Antibody side-chain swaps against flagellar protein FliT

The surface covered by the binder was a mostly helical face of FliT from Candidatus Manganitrophaceae, rich in charged side chains, with a small hydrophobic patch and a short acidic loop. All structures and binding outcomes here were computed, not measured.

Target: MERSSAMGAEELIKEYEMFRVLTQQMLESVKNDEWDRIAEIGERREKRLKELMALDDTFMTDLSERARWSDLIRQCLEMNGEMQSLIEEKMGALQKNYNDGKKMFQAYHPHSGG

Starting antibody Fv: VH: EVQLVESGGGLIQPGGSLRLSCAASGLTVSSARMSWVRQAPGKGLEWVSVILSRGNTYYADSVKGRFTISRDNSKNTLYLQMNSLRAEDTAVYYCARDSGFLSSWGQGTLVTVSS VL: DIQMTQSPSSLSASVGDRVTITCQASQDIYFLVNWYQQKPGKAPKLLIYDADTLHTGVPSRFSGSGSGTDFTFTISSLQPEDIATYYCQQDYTKPLTFGQGTRLEIK

Predicted structure:
Amino acid sequence: MERSSAMGAEELIKEYEMFRVLTQQMLESVKNDEWDRIAEIGERREKRLKELMALDDTFMTDLSERARWSDLIRQCLEMNGEMQSLIEEKMGALQKNYNDGKKMFQAYHPHSGG
Amino acid sequence: EVQLVESGGGLIQPGGSLRLSCAASGLTVSSARMSWVRQAPGKGLEWVSVILSRGNTYYADSVKGRFTISRDNSKNTLYLQMNSLRAEDTAVYYCARDSGFLSSWGQGTLVTVSS
Amino acid sequence: DIQMTQSPSSLSASVGDRVTITCQASQDIYFLVNWYQQKPGKAPKLLIYDADTLHTGVPSRFSGSGSGTDFTFTISSLQPEDIATYYCQQDYTKPLTFGQGTRLEIK
């Protein structure tokens, strides 16, 4: 494992910035009802997330770089929350119809548990 | 698999109009982001227009006000209406599935604008 | 608009050579660069998206790297069928823009 090429603080920050950019594009796609694009961006985010989870942040010793890294994580979490709220709002009628059908089936078959 | 087939190209005089079609299979045009890209003979690629799944449209400055992208969801077909054609619009026109990257392309249809 | 500048504009190489093409964006576009191959008389074909991700079915001799403004496309061992023009393209913002192209020929 090479310190400068694999685990540099600058490389880690750039990966989190890309994840933030993809998250922002996903939020824009949710706002525009572009469901196929949401799925495609989701796959691209998952690829980046797997790479980030494999990285070891023990090489990040500069306090300002740690602060920027933490702020990027915070921004992504905020956008994920906003997306979740918008998806629930936009999909509410469809999900309600599905859930109502599921609840009706379970009420008819109460011993099946569920 | 996605297949895109352009048609409607041809020879037209400056100031004329032409409508290009892009018939799609393997994707639903009404739920996809679709773009037109053109390539003048011997030249590079130039993005022309996109229609988003929601129906919003965007255009390159070189074609704004003259070209209109649209679709007919019942025919699963994308269109490019080209008005007030100019010599510099001479190109092969491709339609493409647009995810930011252009993952599927048609074979193209040639538009020649010449007096 | 984001300008994409490719280098070189043309290139000759021998079969088996490592080929490198670069692309520079006029502003930071993170990893949002894509690479296309266009053979004479054919439509472009997507090879790489997001700077480094191979599109399905693309041979592993093709690769990409870079972030920010500077991007590199590499063919690790040139094959005769790789004769084509190669384009980079950004999708960070509209309008989508392409590099001028790099024509690759076999010596």
């Amino acid at each position: 494992m090479e310190r400068s090429s694999a685990m540099g603080a600058e490389e880690l920050i750039k990966e989190y910035e890309m994840f933030r950019v993809l998250t922002q594009q996903m939020l824009e796609s949710v706002k525009n009802d572009e469901w196929d694009r949401i799925a495609e961006i989701g796959e691209r985010r998952e690829k980046r997330l797997k790479e980030l989870m494999a990285l070891d942040d023990t090489f990040m010793t500069d306090l300002s770089e740690r602060a920027r890294w933490s702020d990027l994580i915070r921004q992504c979490l905020e956008m994920n929350g906003e997306m979740q709220s918008l998806i629930e709002e936009k999909m509410g009628a469809l999900q309600k119809n599905y859930n109502d059908g599921k609840k009706m089936f379970q009420a008819y078959h109460p011993h099946s548990g569920g | 698999e996605v297949q895109l087939v352009e048609s409607g190209g041809g020879l037209i005089q400056p100031g004329g109009s032409l409508r290009l079609s892009c018939a799609a299979s393997g994707l639903t045009v009404s739920s996809a982001r679709m773009s037109w890209v053109r390539q003048a003979p011997g030249k590079g690629l130039e993005w022309v227009s996109v229609i988003l799944s929601r129906g919003n449209t965007y255009y390159a400055d070189s074609v704004k006000g003259r070209f209109t992208i649209s679709r007919d969801n019942s025919k699963n077909t994308l269109y490019l209406q080209m008005n007030s054609l100019r010599a510099e619009d001479t190109a092969v026109y491709y339609c493409a599935r647009d995810s930011g990257f252009l993952s599927s392309w048609g074979q193209g249809t040639l538009v020649t604008v010449s007096s | 608009d984001i300008q994409m500048t490719q280098s070189p504009s043309s290139l000759s190489a021998s079969v088996g050579d490592r080929v490198t093409i670069t692309c520079q964006a006029s502003q930071d576009i993170y990893f949002l660069v894509n690479w296309y191959q266009q053979k004479p008389g054919k439509a472009p074909k997507l090879l790489i998206y997001d700077a480094d991700t191979l599109h399905t079915g693309v041979p592993s001799r093709f690769s990409g790297s870079g972030s920010g403004t500077d991007f590199t496309f590499t063919i690790s061992s040139l094959q005769p069928e790789d004769i084509a023009t190669y384009y980079c393209q950004q999708d960070y913002t509209k309008p989508l823009t392409f590099g001028q192209g790099t024509r690759l020929e076999i010596k």

Numbering is sequential along each chain. Binder residues are marked HC (heavy chain) or LC (light chain); unmarked residues belong to FliT. Each mutant was built on the current lead and compared with it. The first lead was the starting antibody, which could not be placed reliably on the target.

1. With HC L52→E, HC F101→H and LC F31→L, predicted binding was reduced. These swaps made CDR-H2 and CDR-H3 more polar and trimmed a ring from CDR-L1, but neither model was dependable enough to explain the loss.

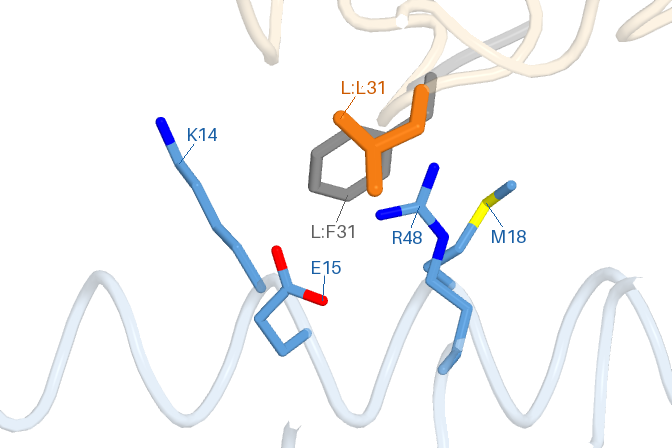
LC F31→L near target K14, E15, M18 and R48, with old side chains gray, new ones orange and target residues blue. Each close-up shows one of several predicted models, with close polar atoms joined by dashes; only those that persist from model to model count as bonds in the text.

2. The model suggested that HC S53→A with LC Y92→F loosened binding. Each swap removed a hydroxyl, from CDR-H2 and CDR-L3 respectively, and the antibody's placement remained uncertain.

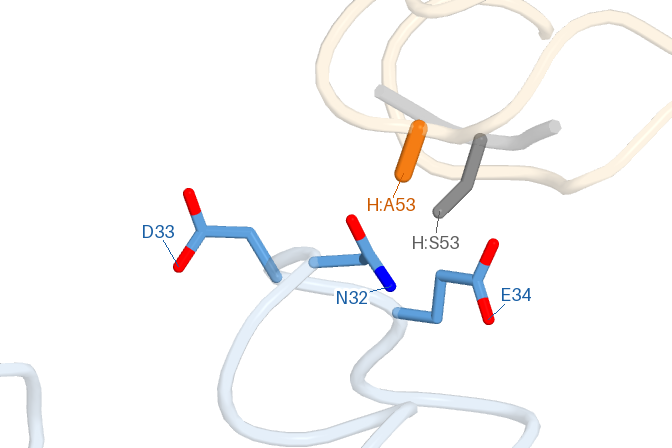
HC S53→A with target N32, D33 and E34.

3. The LC F31→Y, LC D50→S mutant was seemingly a weaker binder in the model. Adding a hydroxyl to CDR-L1 and removing a charge from CDR-L2 yielded no trustworthy contacts to interpret.

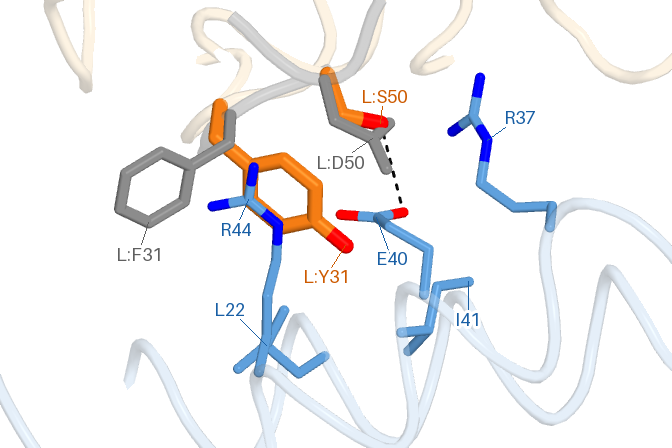
LC F31→Y and LC D50→S with target L22, R37, E40 and R44, the old binder overlaid on the new pose.

4. HC R33→W with HC L52→Y was predicted to lower affinity. Aromatic rings in CDR-H1 and CDR-H2, at the cost of a positive charge, left the binding mode unresolved.

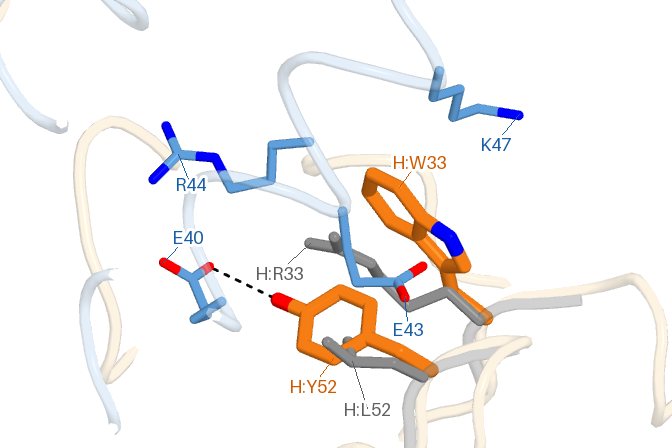
HC R33→W and HC L52→Y with target E40, E43, R44 and K47, the old binder overlaid on the new pose.

5. For HC L52→Q, LC Y30→F and LC Y92→L, computed affinity fell. CDR-H2 gained an amide and the light chain lost tyrosine hydroxyls, again without a credible complex.

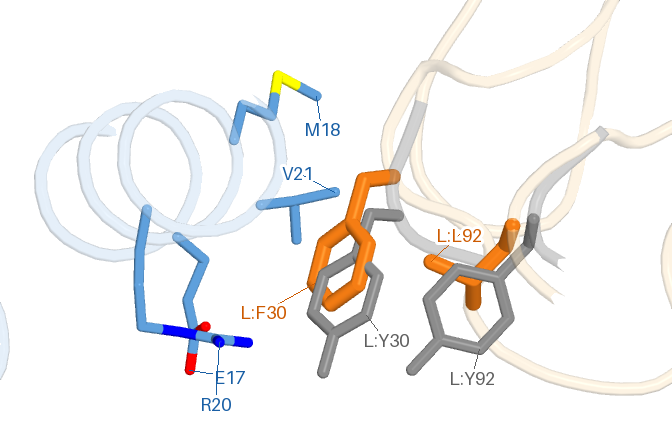
LC Y30→F and LC Y92→L with target E17, M18, R20 and V21.

6. After HC R97→Q and LC D52→Y, predicted binding was reduced. The swaps neutralized charges in CDR-H3 and CDR-L2, but the docking was too uncertain to say why that hurt.

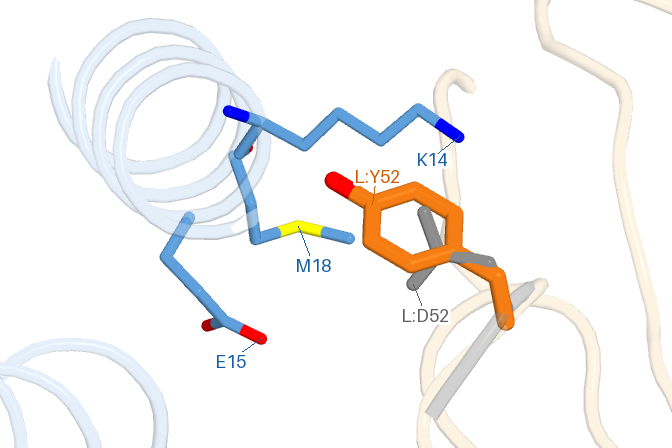
LC D52→Y with target K14, E15 and M18, the old binder overlaid on the new pose.

7. The model suggested that HC L52→K, HC S53→G and LC T53→S tightened binding greatly, and a well-defined complex emerged. HC K52 formed a salt bridge with E28, HC G53 made a backbone hydrogen bond to E34, and LC S53 only grazed K47. Lysine plausibly suited this acidic region better than leucine, glutamate, tyrosine or glutamine had, while glycine may have let CDR-H2 approach closely. No swap was tested alone, and this mutant became the current lead.

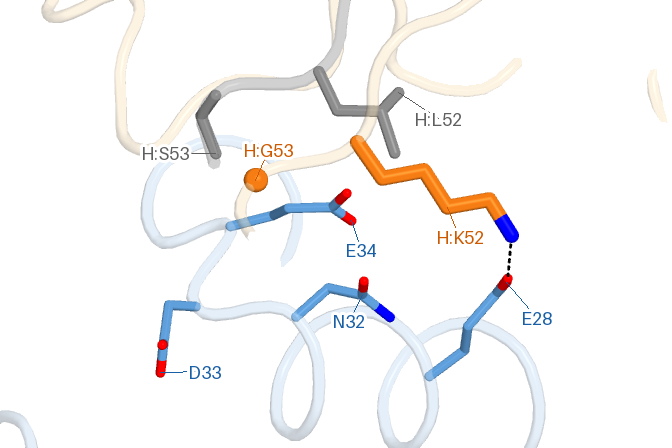
HC S53→G and HC L52→K with target E28, N32, D33 and E34.

8. The HC G53→V, LC L32→Y mutant was seemingly a far weaker binder in the model, and its placement became unreliable. In the lead, HC G53 bonded to E34 and LC L32 rested against M18. A branched valine may have crowded the acidic loop, though the tyrosine could also have contributed.

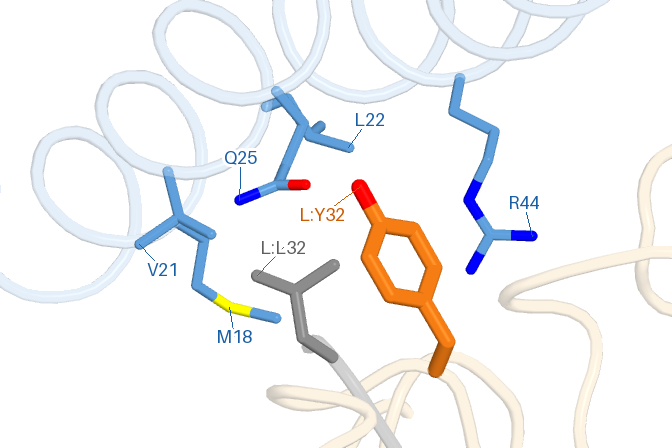
LC L32→Y with target M18, V21, L22 and Q25.

9. HC S99→E with LC S53→K was predicted to lower affinity sharply, leaving no dependable complex. HC S99 had hydrogen-bonded to E40 and, through the backbone, to R44, while LC S53 lay beside K47. Each swap probably brought like charges together.

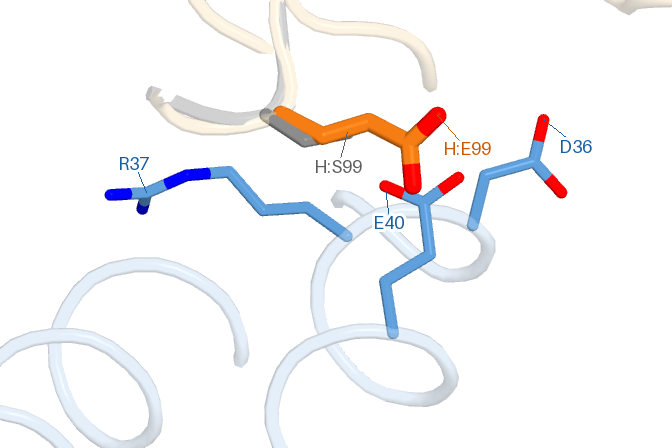
HC S99→E with target D36, R37 and E40, the mutant overlaid on the earlier pose.

10. For HC R33→I, LC L32→G and LC S53→D, computed affinity fell steeply and the binding mode was lost. HC R33 in CDR-H1 had formed salt bridges with E28 and E34, despite sitting close to the positive R37. Isoleucine could not pair with those acids, and glycine removed the side chain touching M18. An aspartate near K47, attractive in principle, did not compensate.

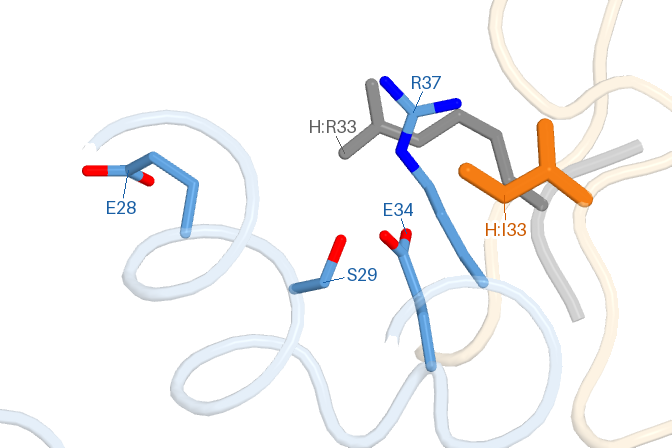
HC R33→I with target E28, S29, E34 and R37.

11. With LC F31→E, LC L32→W and LC D52→E, predicted binding was reduced. LC E31 kept M18 and paired with R48, but gave up the ring's contacts with K14 and E15. LC W32 reached beyond M18 to V21 and L22, and LC E52 preserved the salt bridge to K47. LC D91 gained a salt bridge to R44, but LC Y49 left that residue and LC D50 lost its backbone hydrogen bond to R48. The new contacts apparently did not repay the disturbance.

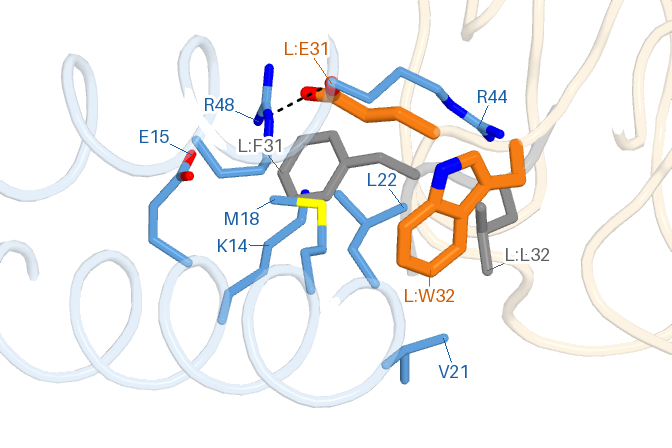
LC F31→E and LC L32→W with target M18, V21, L22 and R48.

12. The model suggested that HC G53→Y, HC G100→Y and LC Y30→E loosened binding drastically, with no reliable placement remaining. Bulky rings replaced glycines beside E34 and R37, where room may have been scarce. LC Y30 had lain against E17 and V21, so glutamate probably traded packing for repulsion.

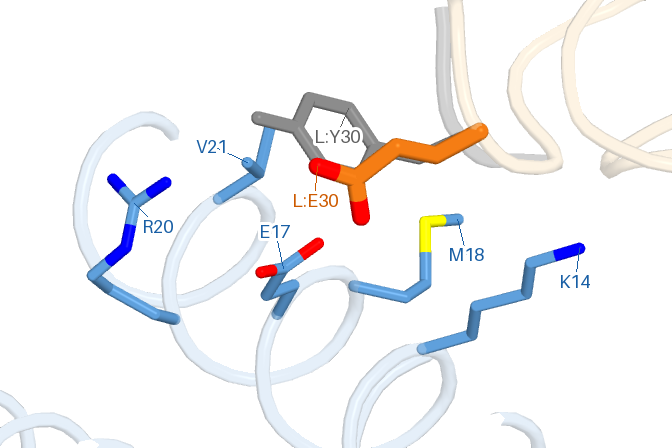
LC Y30→E with target E17, R20 and V21, the mutant overlaid on the earlier pose.

13. The HC S99→R, LC D52→E mutant was seemingly a much weaker binder, and its modelled position was uncertain. LC E52 had kept the K47 salt bridge in mutant 11, so suspicion fell on the arginine. It replaced the serine that bonded to E40 and R44, and was perhaps poorly accommodated near the target's own arginines.

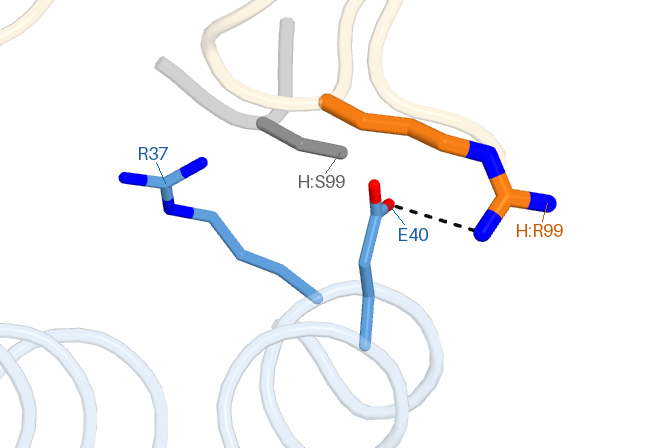
HC S99→R with target R37 and E40.

14. HC R33→I with LC F31→W was predicted to lower affinity. LC W31 touched the same residues as the phenylalanine. HC I33 still leaned on E34 and R37, but the salt bridges to E28 and E34 vanished, as did the pairing of HC K52 with E28 and the LC D50 bond to R48. Lost charge pairing seemed the likeliest cause, unredeemed by extra packing elsewhere.

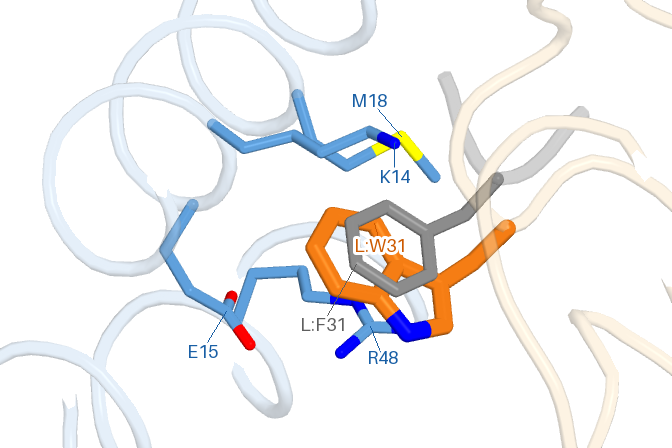
LC F31→W with target K14, E15, M18 and R48.

15. For HC A32→S and HC N56→S, computed affinity rose. The CDR-H1 alanine had made no consistent contact, whereas HC S32 hydrogen-bonded to D36, a natural partner for a small hydroxyl. HC position 56 only brushed N32 before and after, and LC S53 gained a hydrogen bond to K47. The new bonds offered a plausible explanation, and both swaps passed into the current lead.

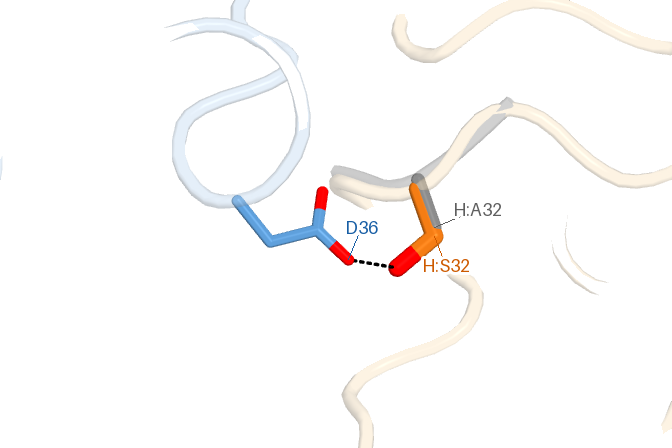
HC A32→S with target D36.

16. After HC S99→Y and LC D50→W, predicted binding was reduced. HC Y99 spread across D36, R37 and E40, exchanging the serine's hydrogen bonds for a backbone bond to R37. LC W50 lay against E40, I41 and R44, with a backbone bond to R44, but forfeited the aspartate's R44 salt bridge and M18 contact. LC D52 picked up R44 as neighbouring contacts shifted. Aromatic bulk seemed a poor substitute for the original polar pairings.

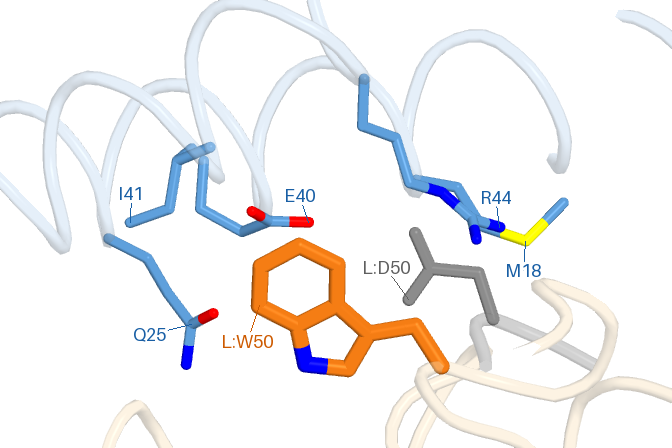
LC D50→W with target M18, E40, I41 and R44.

17. The model suggested that LC F31→L with LC L32→G left binding essentially unchanged, so the current lead stayed. LC L31 retained M18 and R48 but lost K14 and E15, while LC G32 lost V21 and scarcely reached M18. Some of this CDR-L1 packing was apparently dispensable.

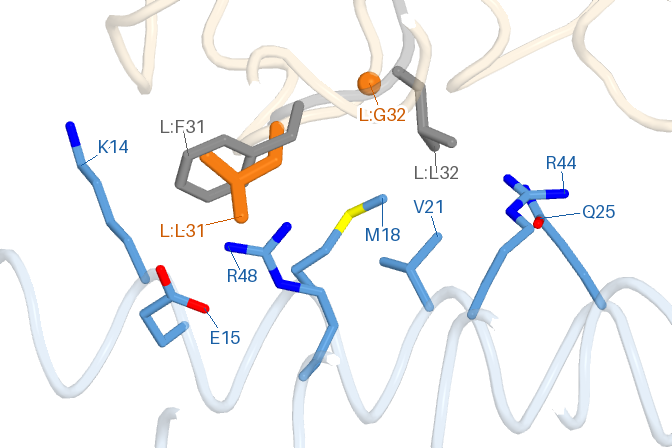
LC F31→L and LC L32→G with target K14, E15, M18, V21 and R48.

18. The LC D91→Q, LC K94→I mutant was seemingly a stronger binder in the model and became the current lead. In CDR-L3, LC Q91 made a backbone hydrogen bond to Q25, which the aspartate had only skimmed. LC I94 lost the lysine's faint contact with E28. HC D98 gained a salt bridge and backbone bond to R37, while HC S99 traded its hydrogen bonds for packing against E40 and LC D52 released K47. The benefit may have come from this wider resettling and could not be assigned to either swap.

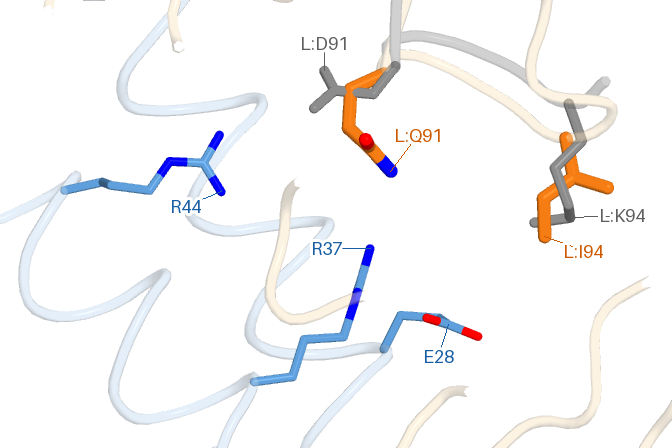
LC D91→Q and LC K94→I with target E28, R37 and R44.

Mutant 18 was the best design overall, with a confidently modelled interface and far stronger predicted binding than the start. It carried HC A32→S, HC L52→K, HC S53→G, HC N56→S, LC T53→S, LC D91→Q and LC K94→I.

Final design: VH: EVQLVESGGGLIQPGGSLRLSCAASGLTVSSSRMSWVRQAPGKGLEWVSVIKGRGSTYYADSVKGRFTISRDNSKNTLYLQMNSLRAEDTAVYYCARDSGFLSSWGQGTLVTVSS VL: DIQMTQSPSSLSASVGDRVTITCQASQDIYFLVNWYQQKPGKAPKLLIYDADSLHTGVPSRFSGSGSGTDFTFTISSLQPEDIATYYCQQQYTIPLTFGQGTRLEIK

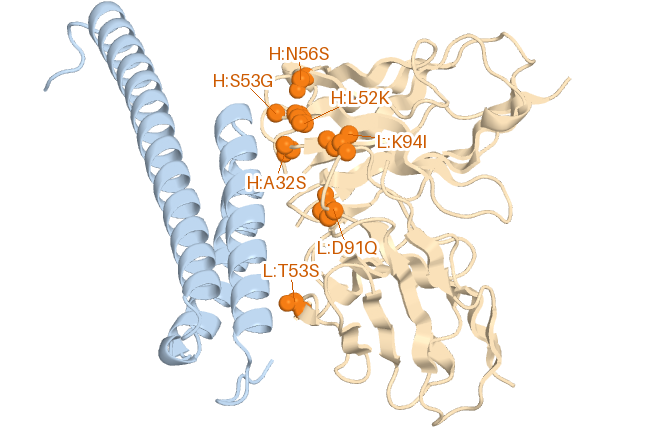
The whole final complex, target pale blue and binder pale orange, with side chains that differ from the start as orange spheres.

The predictions favored a binder that matched FliT's charges locally. The acidic region called for basic side chains: HC R33 against E28 and E34, HC K52 against E28, HC R54 against D33 and HC R97 against D36. The target's R37 and R44 were met by acids, HC D98 and LC D50. Small residues appeared to suit the close approaches, with HC G53 at E34, HC S99 at E40, HC G100 at R44 and LC S53 at K47. HC S32 was also retained, although its D36 bond was not evident in the final model.

On the light-chain side, LC Y30 covered E17 and V21 and hydrogen-bonded to R20, while LC Q91 and LC Y92 made backbone bonds to Q25. LC F31 and LC L32 covered M18, but could shrink together at little predicted cost. Because swaps always came in groups, the cautions remained inferences: the models disfavored removing the HC R33 charge, enlarging HC G53, placing charge or bulk at HC S99 or charge at LC S53, and trading salt bridges for aromatic surface.